# Fitting a helical minibinder to a Methylobacterium nucleotidyl transferase domain protein

The starting design is an 85-residue helical minibinder with an arginine-rich tail. When it is modelled with its target, a polymerase nucleotidyl transferase domain-containing protein from Methylobacterium, it does not settle into any position we can trust.

Target sequence: MTALLDRAMARARRRPAAKQDEIARLVLAHAGEAETAPDGVDAQTRRAVQAFLRHLDGRYPIREAILFGNRARQTHTAESDADLALVLDGERGDRMTVTLDMAEVAVDVLMETEVLIQPLPFWTGEFAHPDRFSNPALIEAIRRDGLRISHAASAG

Starting binder: NEDTEKIREAMREVLEVLEALKDAGLISPRRASQLYRAMVRLGGQKASSRAGDEGDVDEVIAQIRRILRRVVRRAIRRHRRRRRR

Predicted starting complex, target first:
């Protein structure tokens, strides 16, 4: 049992009985939805990431989409954000402009799927040279722990 | 300073709009919290940039407001769809 789960259980036991039952029902429902597919990504998360990528299709030269953070480590809840690194081909653009544009798409996905994508754009040069990014340890963690999501794009 | 005050005012507007949507039942408390965190992260992107990408604070604020407007429109559209049944 993880330390996070231990703390959650301890807190839940202090709640009134009706709240304990509500929490238990949520956990059981999520456990059924969170069953891990062969690629290590649960169905809820995959649906949200694929919706996000469909909305971006053709707008950015996405080389890779890499899920990281709690949902990649299977330590998430239904309320957790989905941290998504988007590695773009081509010349480095304006990260803020791209992030804001992708945030609009994330809002649409949130309304459709109830999962909030937290997009984090990178360019291939930055991913190859983490020292050029403000937080090189983040890129290293994504490379180490991240789960690549293939496009479930339409056949054409 | 002036940029910090502009960002603070924009985030106050974000909070006010999201609270209003929540109180009207147009978004859940969960979605309101998720959207607020997303906007805080976007506003903070400028502060964390090291490569001279700081750009115009006014542009960031304009985009935050555009996203808020989109949230409002989608929440209302979803609510109307539900009621038409």
């Amino acid at each position: 049992m993880t330390a996070l789960l231990d703390r959650a259980m301890a807190r839940a036991r202090r709640r009134p009985a009706a709240k304990q039952d509500e929490i238990a029902r949520l956990v059981l429902a999520h456990a059924g939805e969170a069953e891990t597919a062969p690629d290590g990504v649960d169905a809820q998360t995959r649906r949200a990431v694929q919706a996000f990528l469909r909305h971006l299709d053709g707008r950015y030269p996405i080389r890779e989409a890499i899920l990281f953070g709690n949902r990649a480590r299977q330590t998430h809840t239904a309320e957790s954000d989905a941290d998504l690194a988007l590695v773009l081909d081509g010349e480095r653009g304006d990260r803020m402009t791209v992030t804001l544009d992708m945030a609009e798409v994330a809002v649409d996905v949130l309304m459709e799927t109830e999962v909030l994508i937290q997009p984090l754009p990178f360019w291939t040069g930055e991913f190859a040279h983490p020292d050029r990014f403000s937080n090189p340890a983040l890129i290293e963690a994504i490379r180490r722990d991240g789960l690549r999501i293939s496009h479930a794009a339409s056949a054409g | 300073n002036e940029d910090t005050e502009k960002i603070r005012e924009a985030m106050r507007e974000v909070l006010e709009v999201l609270e209003a949507l929540k109180d009207a039942g147009l978004i859940s408390p969960r979605r309101a919290s998720q959207l607020y965190r997303a906007m805080v992260r976007l506003g903070g992107q400028k502060a964390s940039s090291r490569a001279g990408d700081e750009g115009d604070v006014d542009e960031v604020i304009a985009q935050i407001r555009r996203i808020l407007r989109r949230v409002v429109r989608r929440a209302i559209r979803r609510h109307r769809r539900r009621r038409r049944r």

Nothing here is measured: the structures are predicted, and each effect on binding is a computational judgment of the modelled interface. All mutations are in the binder, and each trial is compared with the parent, the best design up to that point.

## Trial 1: R31I + A38L

With R31I + A38L, predicted affinity increases sharply. The binder now docks in a defined way, with I31 against target L110 and L38 against target L116. Both positions lie in the binder's second helix, two turns apart on the same face.

Trading a charged arginine and a small alanine for branched hydrocarbon side chains probably gives that face a surface that can be buried against the target's leucines. The mutations arrive together, so neither gets the credit alone. Both are carried forward in the new parent.

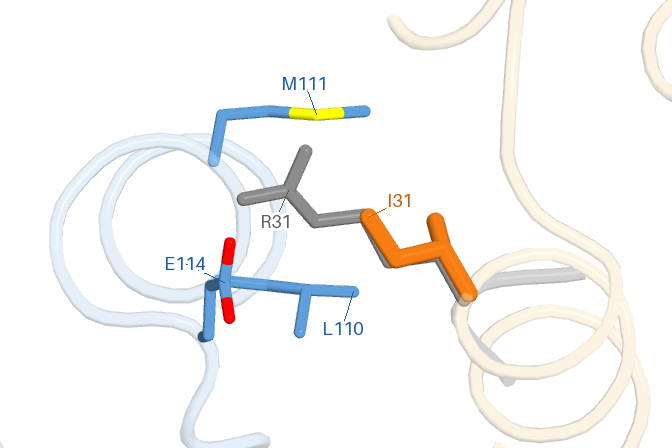
R31I near target L110, M111 and E114, with the old side chain in gray, the new one in orange and the target's residues in blue. Here and below, any dashes link polar atoms that lie close in one sampled model; the text goes by what most predictions agree on, which may be fewer bonds.

## Trial 2: Q34N + R74Y

Q34N + R74Y ranks lower than the parent. The shorter N34 still lies against target L110 and L116 but loses the hydrogen bond to the backbone of target E79. In the third helix, Y74 gives up a salt bridge with target D108 and instead touches target M111 and hydrogen bonds to its backbone.

Binder S28 and I31 gain contacts around target M111 and E114, while binder L42 leaves target L100 and A103, and binder V71 leaves target V107. The lost charge pair and hydrophobic packing may outweigh the gains, though either mutation could be responsible. The parent stays.

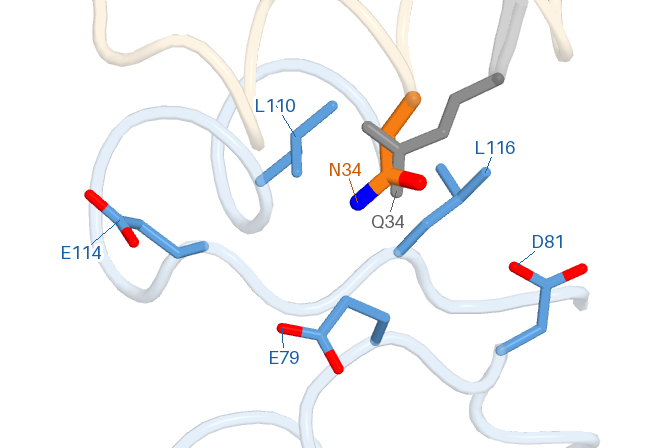
Q34N with target E79, D81, L110, E114 and L116.

## Trial 3: G52Y

G52Y is predicted to be neutral. The glycine, in the second helix, has no lasting contact with the target, and the tyrosine only grazes target D94 and M96. Binder R74 also fits more closely against target D108. A ring at the rim of the interface probably buries too little to matter, and the mutation is not kept.

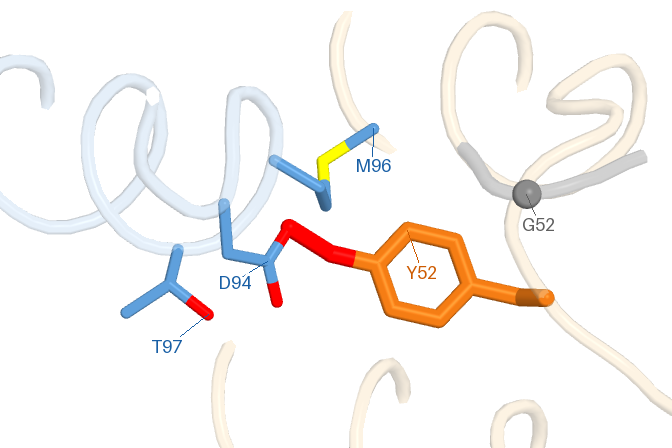
G52Y near target D94, M96 and T97, with the old binder laid onto the new pose.

## Trial 4: R37E + L38K

The calculation strongly disfavors R37E + L38K, and the binder can no longer be placed reliably. In the parent, R37 forms a salt bridge with target D81 and L38 rests against target L116. Glutamate would put like charges face to face, while lysine would bring a charge into a hydrophobic contact. Either could plausibly undo the docking, and both are dropped.

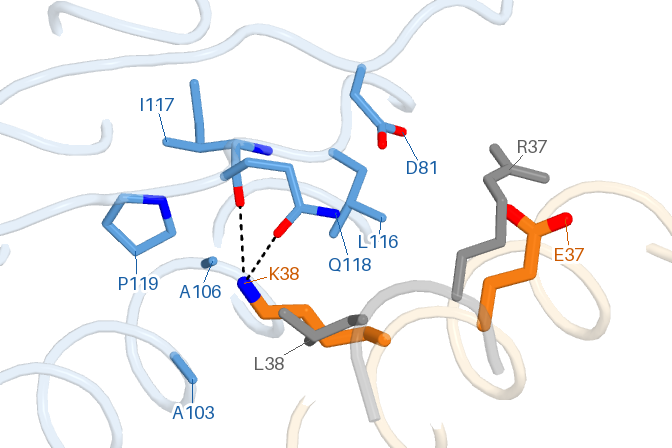
R37E + L38K with target D81, A103, A106 and L116 through P119.

## Trial 5: Q63H + R78Y

Q63H + R78Y leaves predicted affinity about where it was. Both sites are in the third helix. H63 leans on target L100 just as the glutamine does, and Y78 exchanges a salt bridge with target E114 for packing against target M111 and E112. The new packing may offset the lost charge pair, or this end of the helix may contribute little. The parent is unchanged.

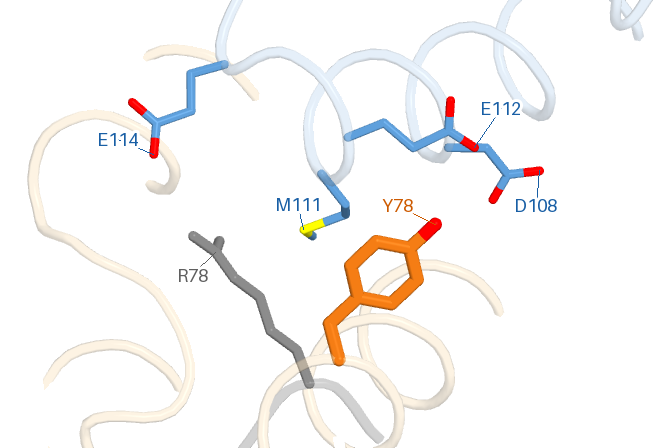
R78Y beside target D108, M111, E112 and E114.

## Trial 6: L38K + R41I

L38K + R41I is predicted to impair binding severely. The model again finds no dependable placement. The pair removes the leucine that meets target L116, along with an arginine that pairs with target D83 and lies along target Q118.

L38K is common to this trial and trial 4, which suggests that position 38 tolerates a charge poorly. Each time, however, an interface arginine is also removed, so the lysine's own cost is unknown. Neither mutation is retained.

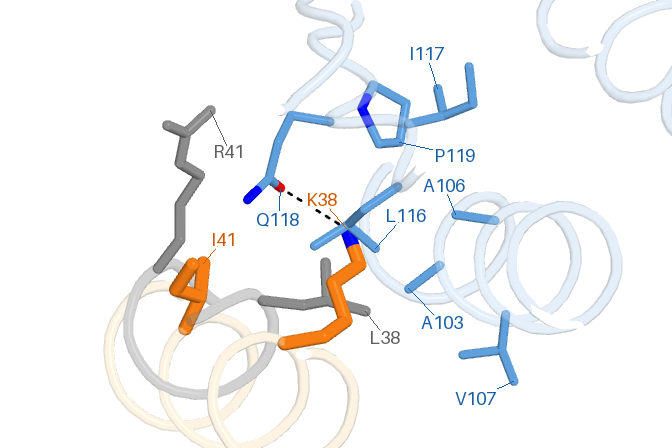
L38K + R41I with target A103, A106, V107 and L116 through P119.

## Trial 7: R30E

Predicted affinity decreases with R30E. The parent's arginine, early in the second helix, lies against target E79 and engages target E114 through both a salt bridge and a backbone hydrogen bond. Glutamate keeps only the contact with target E79.

As a single mutation, this gives a clean comparison. The likely explanation is that a carboxylate cannot donate the hydrogen bond and is repelled by the acidic residues around it. R30 stays.

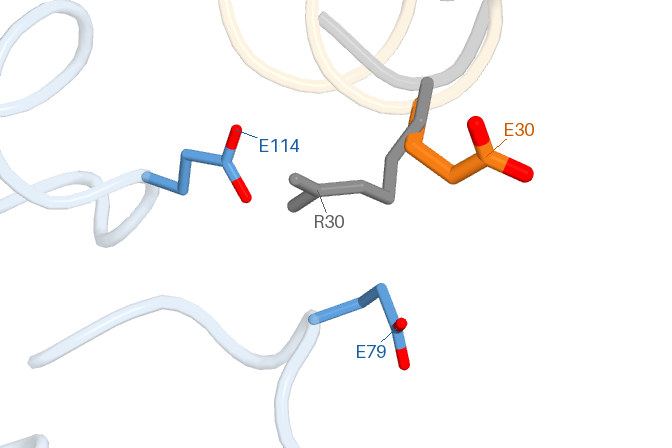
R30E with target E79 and E114.

## Trial 8: R30Q + L35Y

R30Q + L35Y ranks far lower, and the docked arrangement becomes uncertain. Glutamine removes the positive charge beside target E79 and E114, while tyrosine replaces a leucine that contacts target L110.

Even reversing the charge at position 30 leaves the binder docked, so suspicion falls on the tyrosine, whose hydroxyl may be hard to accommodate, or on the combination. That remains an inference, and both mutations are discarded.

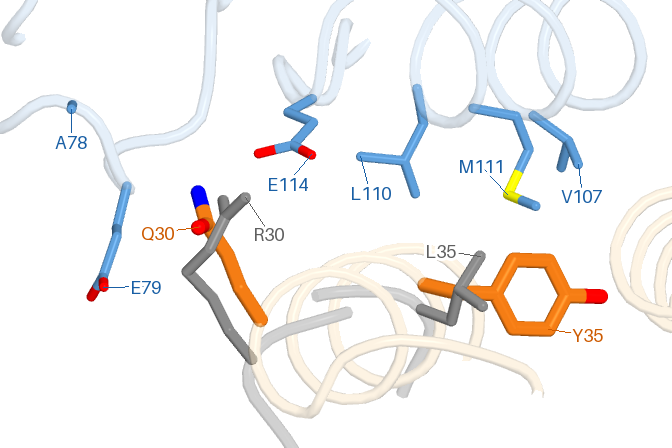
R30Q + L35Y with target A78, E79, V107, L110, M111 and E114.

## Trial 9: R37Y + R66M

The calculation finds R37Y + R66M highly deleterious and yields no convincing complex. Tyrosine cannot replace the salt bridge from R37 to target D81, and methionine removes a third-helix arginine that only brushes target E104.

R37 has the more substantial contact, and both trials that replace it lose the docking. It therefore looks important, although it is never changed alone. The parent stands.

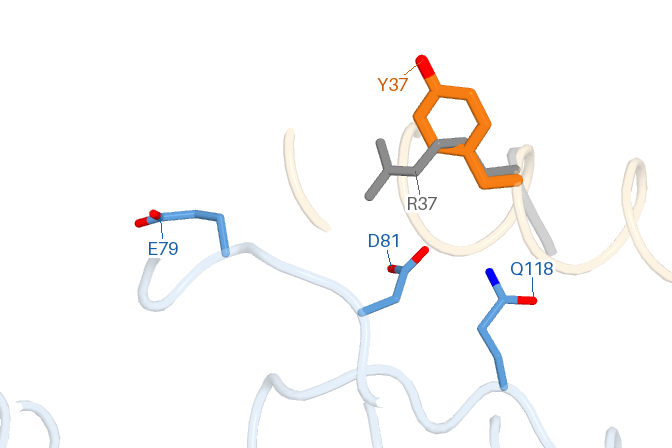
R37Y near target E79, D81 and Q118.

## Trial 10: Q45S

Q45S makes no appreciable difference to predicted binding. The glutamine, in the second helix, touches target M96, whereas serine makes no consistent contact. Elsewhere, binder I31 picks up target M111 and binder R74 settles against target D108. The contact at position 45 seems dispensable, and the serine is not adopted.

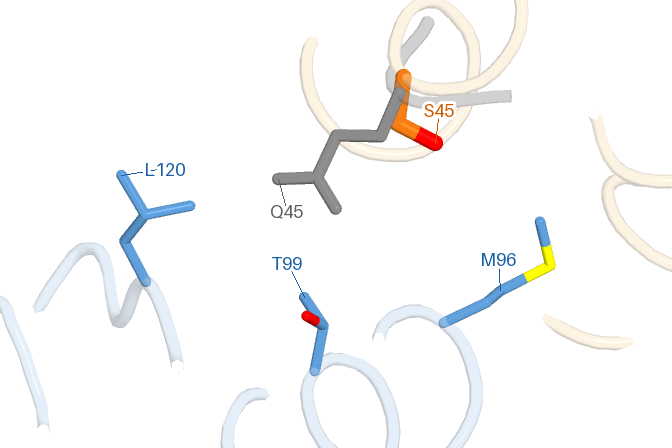
Q45S near target M96, T99 and L120.

## Trial 11: Q63R + V71I

Q63R + V71I is predicted to improve binding greatly. R63 keeps the contact with target L100 and adds salt bridges to target D101 and E104. Arginine suits such a spot, since its aliphatic stem can cover a leucine while its tip reaches nearby carboxylates. Histidine, in trial 5, makes only the leucine contact.

I71 meets target V107 as valine does, with an extra carbon that may fill the space better. Binder L38 gains target A103, binder L42 gains target M96, and binder Q45 hydrogen bonds to target T99, although binder R70 loses its salt bridge with target E104. The gain belongs to the pair, and both mutations enter the new parent.

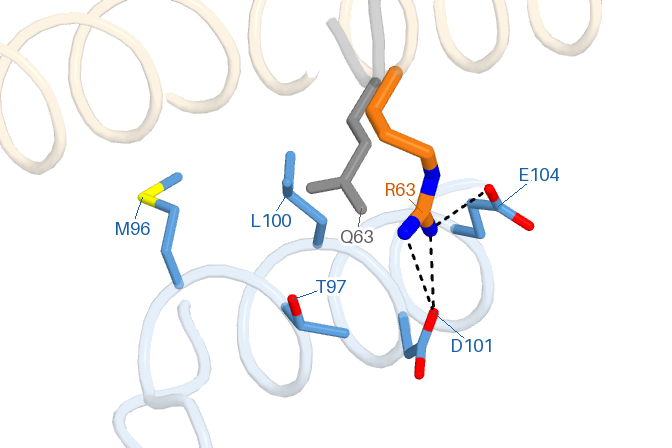
Q63R with target M96, T97, L100, D101 and E104.

## Trial 12: Q34K + Q45E

Q34K + Q45E ranks about level with the parent. K34 preserves the packing against target L110 and L116, forms a salt bridge with target E79 and hydrogen bonds to the backbone of target E114, a bond that binder R30 loses. E45 gives up the hydrogen bond to target T99 and only skims that residue and target M96. Binder R66 gains a salt bridge with target E104.

The gains and losses may simply cancel, and a new salt bridge is evidently no guarantee of a higher ranking. Neither mutation goes forward.

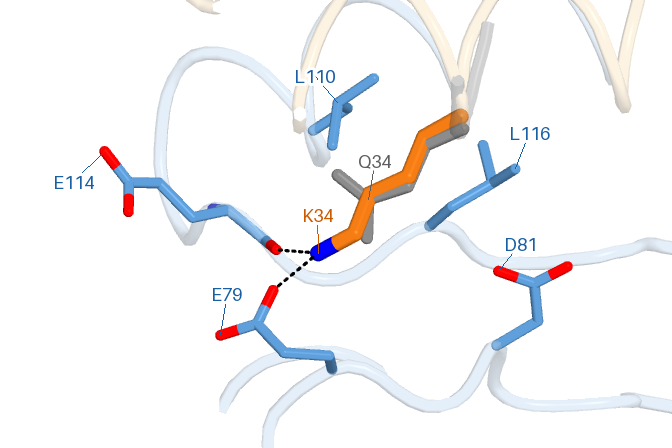
Q34K with target E79, D81, L110, E114 and L116.

## Trial 13: V60F

V60F is favored by the calculation. Valine at this third-helix position reaches only target M96, while phenylalanine spans target M96 and L100. Covering more of this hydrophobic patch is the likeliest source of the gain.

The surrounding contacts shift too. Binder K46 meets target M96, binder R66 pairs with target E104, and binder Q34 hydrogen bonds to the backbone of target E114. Binder Q45 lets go of target T99, and binder R30 loses its salt bridge with target E114, so neither contact seems essential. F60 joins the parent.

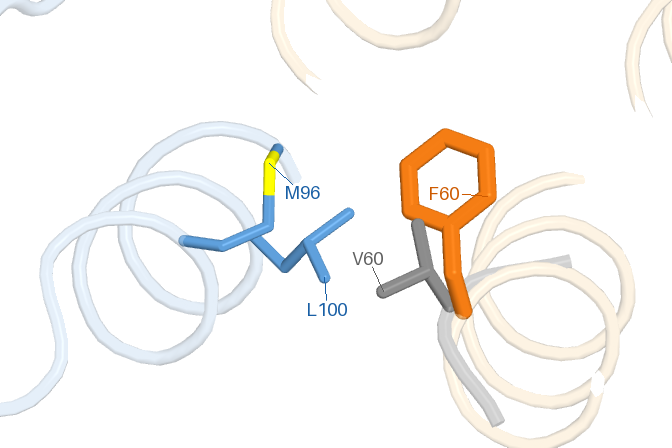
V60F with target M96 and L100.

## Trial 14: L35F + D53T

The predicted effect of L35F + D53T is neutral. F35 extends the leucine's contact with target L110 to target V107 and M111, while loop position 53 stays clear of the target with either side chain. Binder R30 regains its salt bridge with target E114, and binder R70 touches target V107.

The added contacts do not explain the flat result. They do show that a ring can fit at position 35, so bulk alone is unlikely to account for trial 8. The parent is retained.

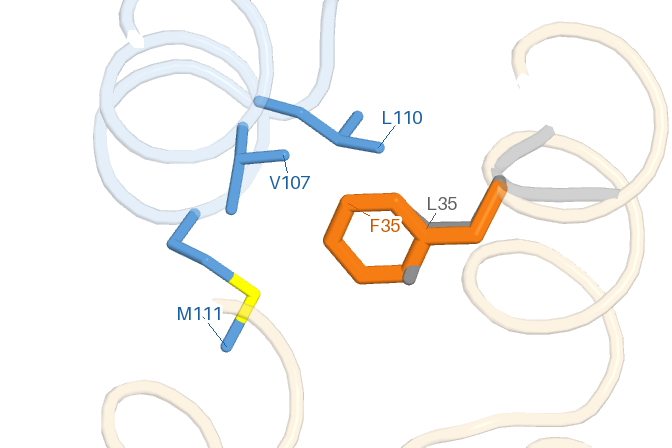
L35F with target V107, L110 and M111.

## Trial 15: L35F + I71V

L35F + I71V lowers predicted affinity. F35 again contacts target V107, L110 and M111, V71 still touches target V107, and binder R30 and R70 make the same gains as in trial 14. Binder L42, however, loses target A103, and binder Q34 moves its hydrogen bond from the backbone of target E114 to that of target E79.

Since L35F is tolerated alongside a loop mutation away from the interface, the return to valine is the probable cause. This suggests that the fuller isoleucine contributes to the gain in trial 11. The parent keeps L35 and I71.

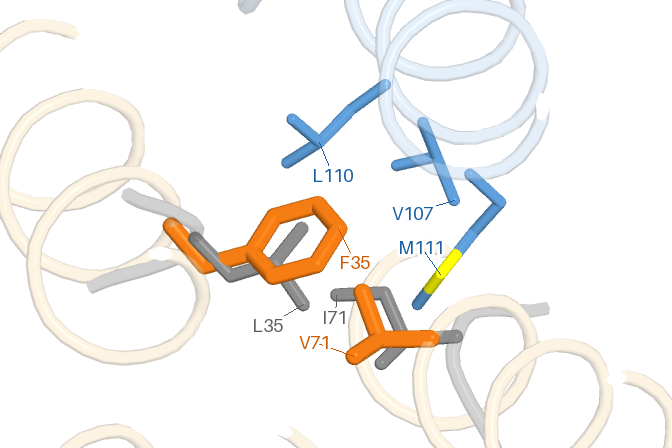
L35F + I71V with target V107, L110 and M111.

## The final design

The best design is the one from trial 13, R31I + A38L + V60F + Q63R + V71I. It ranks far higher than the start and has a confidently predicted interface, formed by its second and third helices.

Final binder: NEDTEKIREAMREVLEVLEALKDAGLISPRIASQLYRLMVRLGGQKASSRAGDEGDVDEFIARIRRILRRIVRRAIRRHRRRRRR

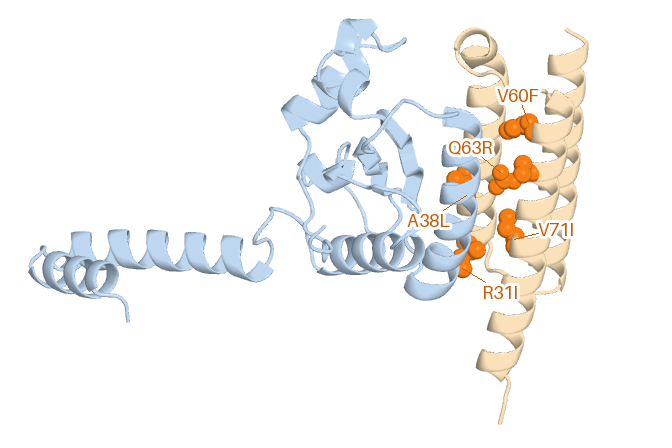
The whole final complex, with the target in pale blue, the binder in pale orange and the side chains that differ from the start as orange spheres.

## What this target wants from a binder

The predictions favor hydrophobic coverage of the target's helical stripe of M96, L100, A103, V107 and L110, together with the adjacent L116. On the binder's second helix, I31 and L35 cover target L110, L38 meets target A103 and L116, and L42 meets target L100 and A103. On the third, the calculation prefers phenylalanine to valine at position 60, and apparently isoleucine to valine at position 71.

Around that stripe the target is acidic, and the favored designs answer with arginines. Binder R30 sits by target E79 and E114, R37 pairs with target D81, R63 with target D101 and E104, R66 with target E104, and R70 and R74 with target D108. Binder R41 hydrogen bonds to target Q118 and the backbone of target P119, and a long side chain at position 34, glutamine or lysine, can both pack and hydrogen bond.

The predictions argue against an acidic residue at binder position 30. On the weaker evidence of paired mutations, they also disfavor lysine at 38, tyrosine at 35, asparagine at 34 and removing the arginines at 37, 41 or 74. The changes tried at 45, 52, 53 and 78 bring no predicted benefit, nor does phenylalanine at 35, so extra contacts or bulk alone are not enough.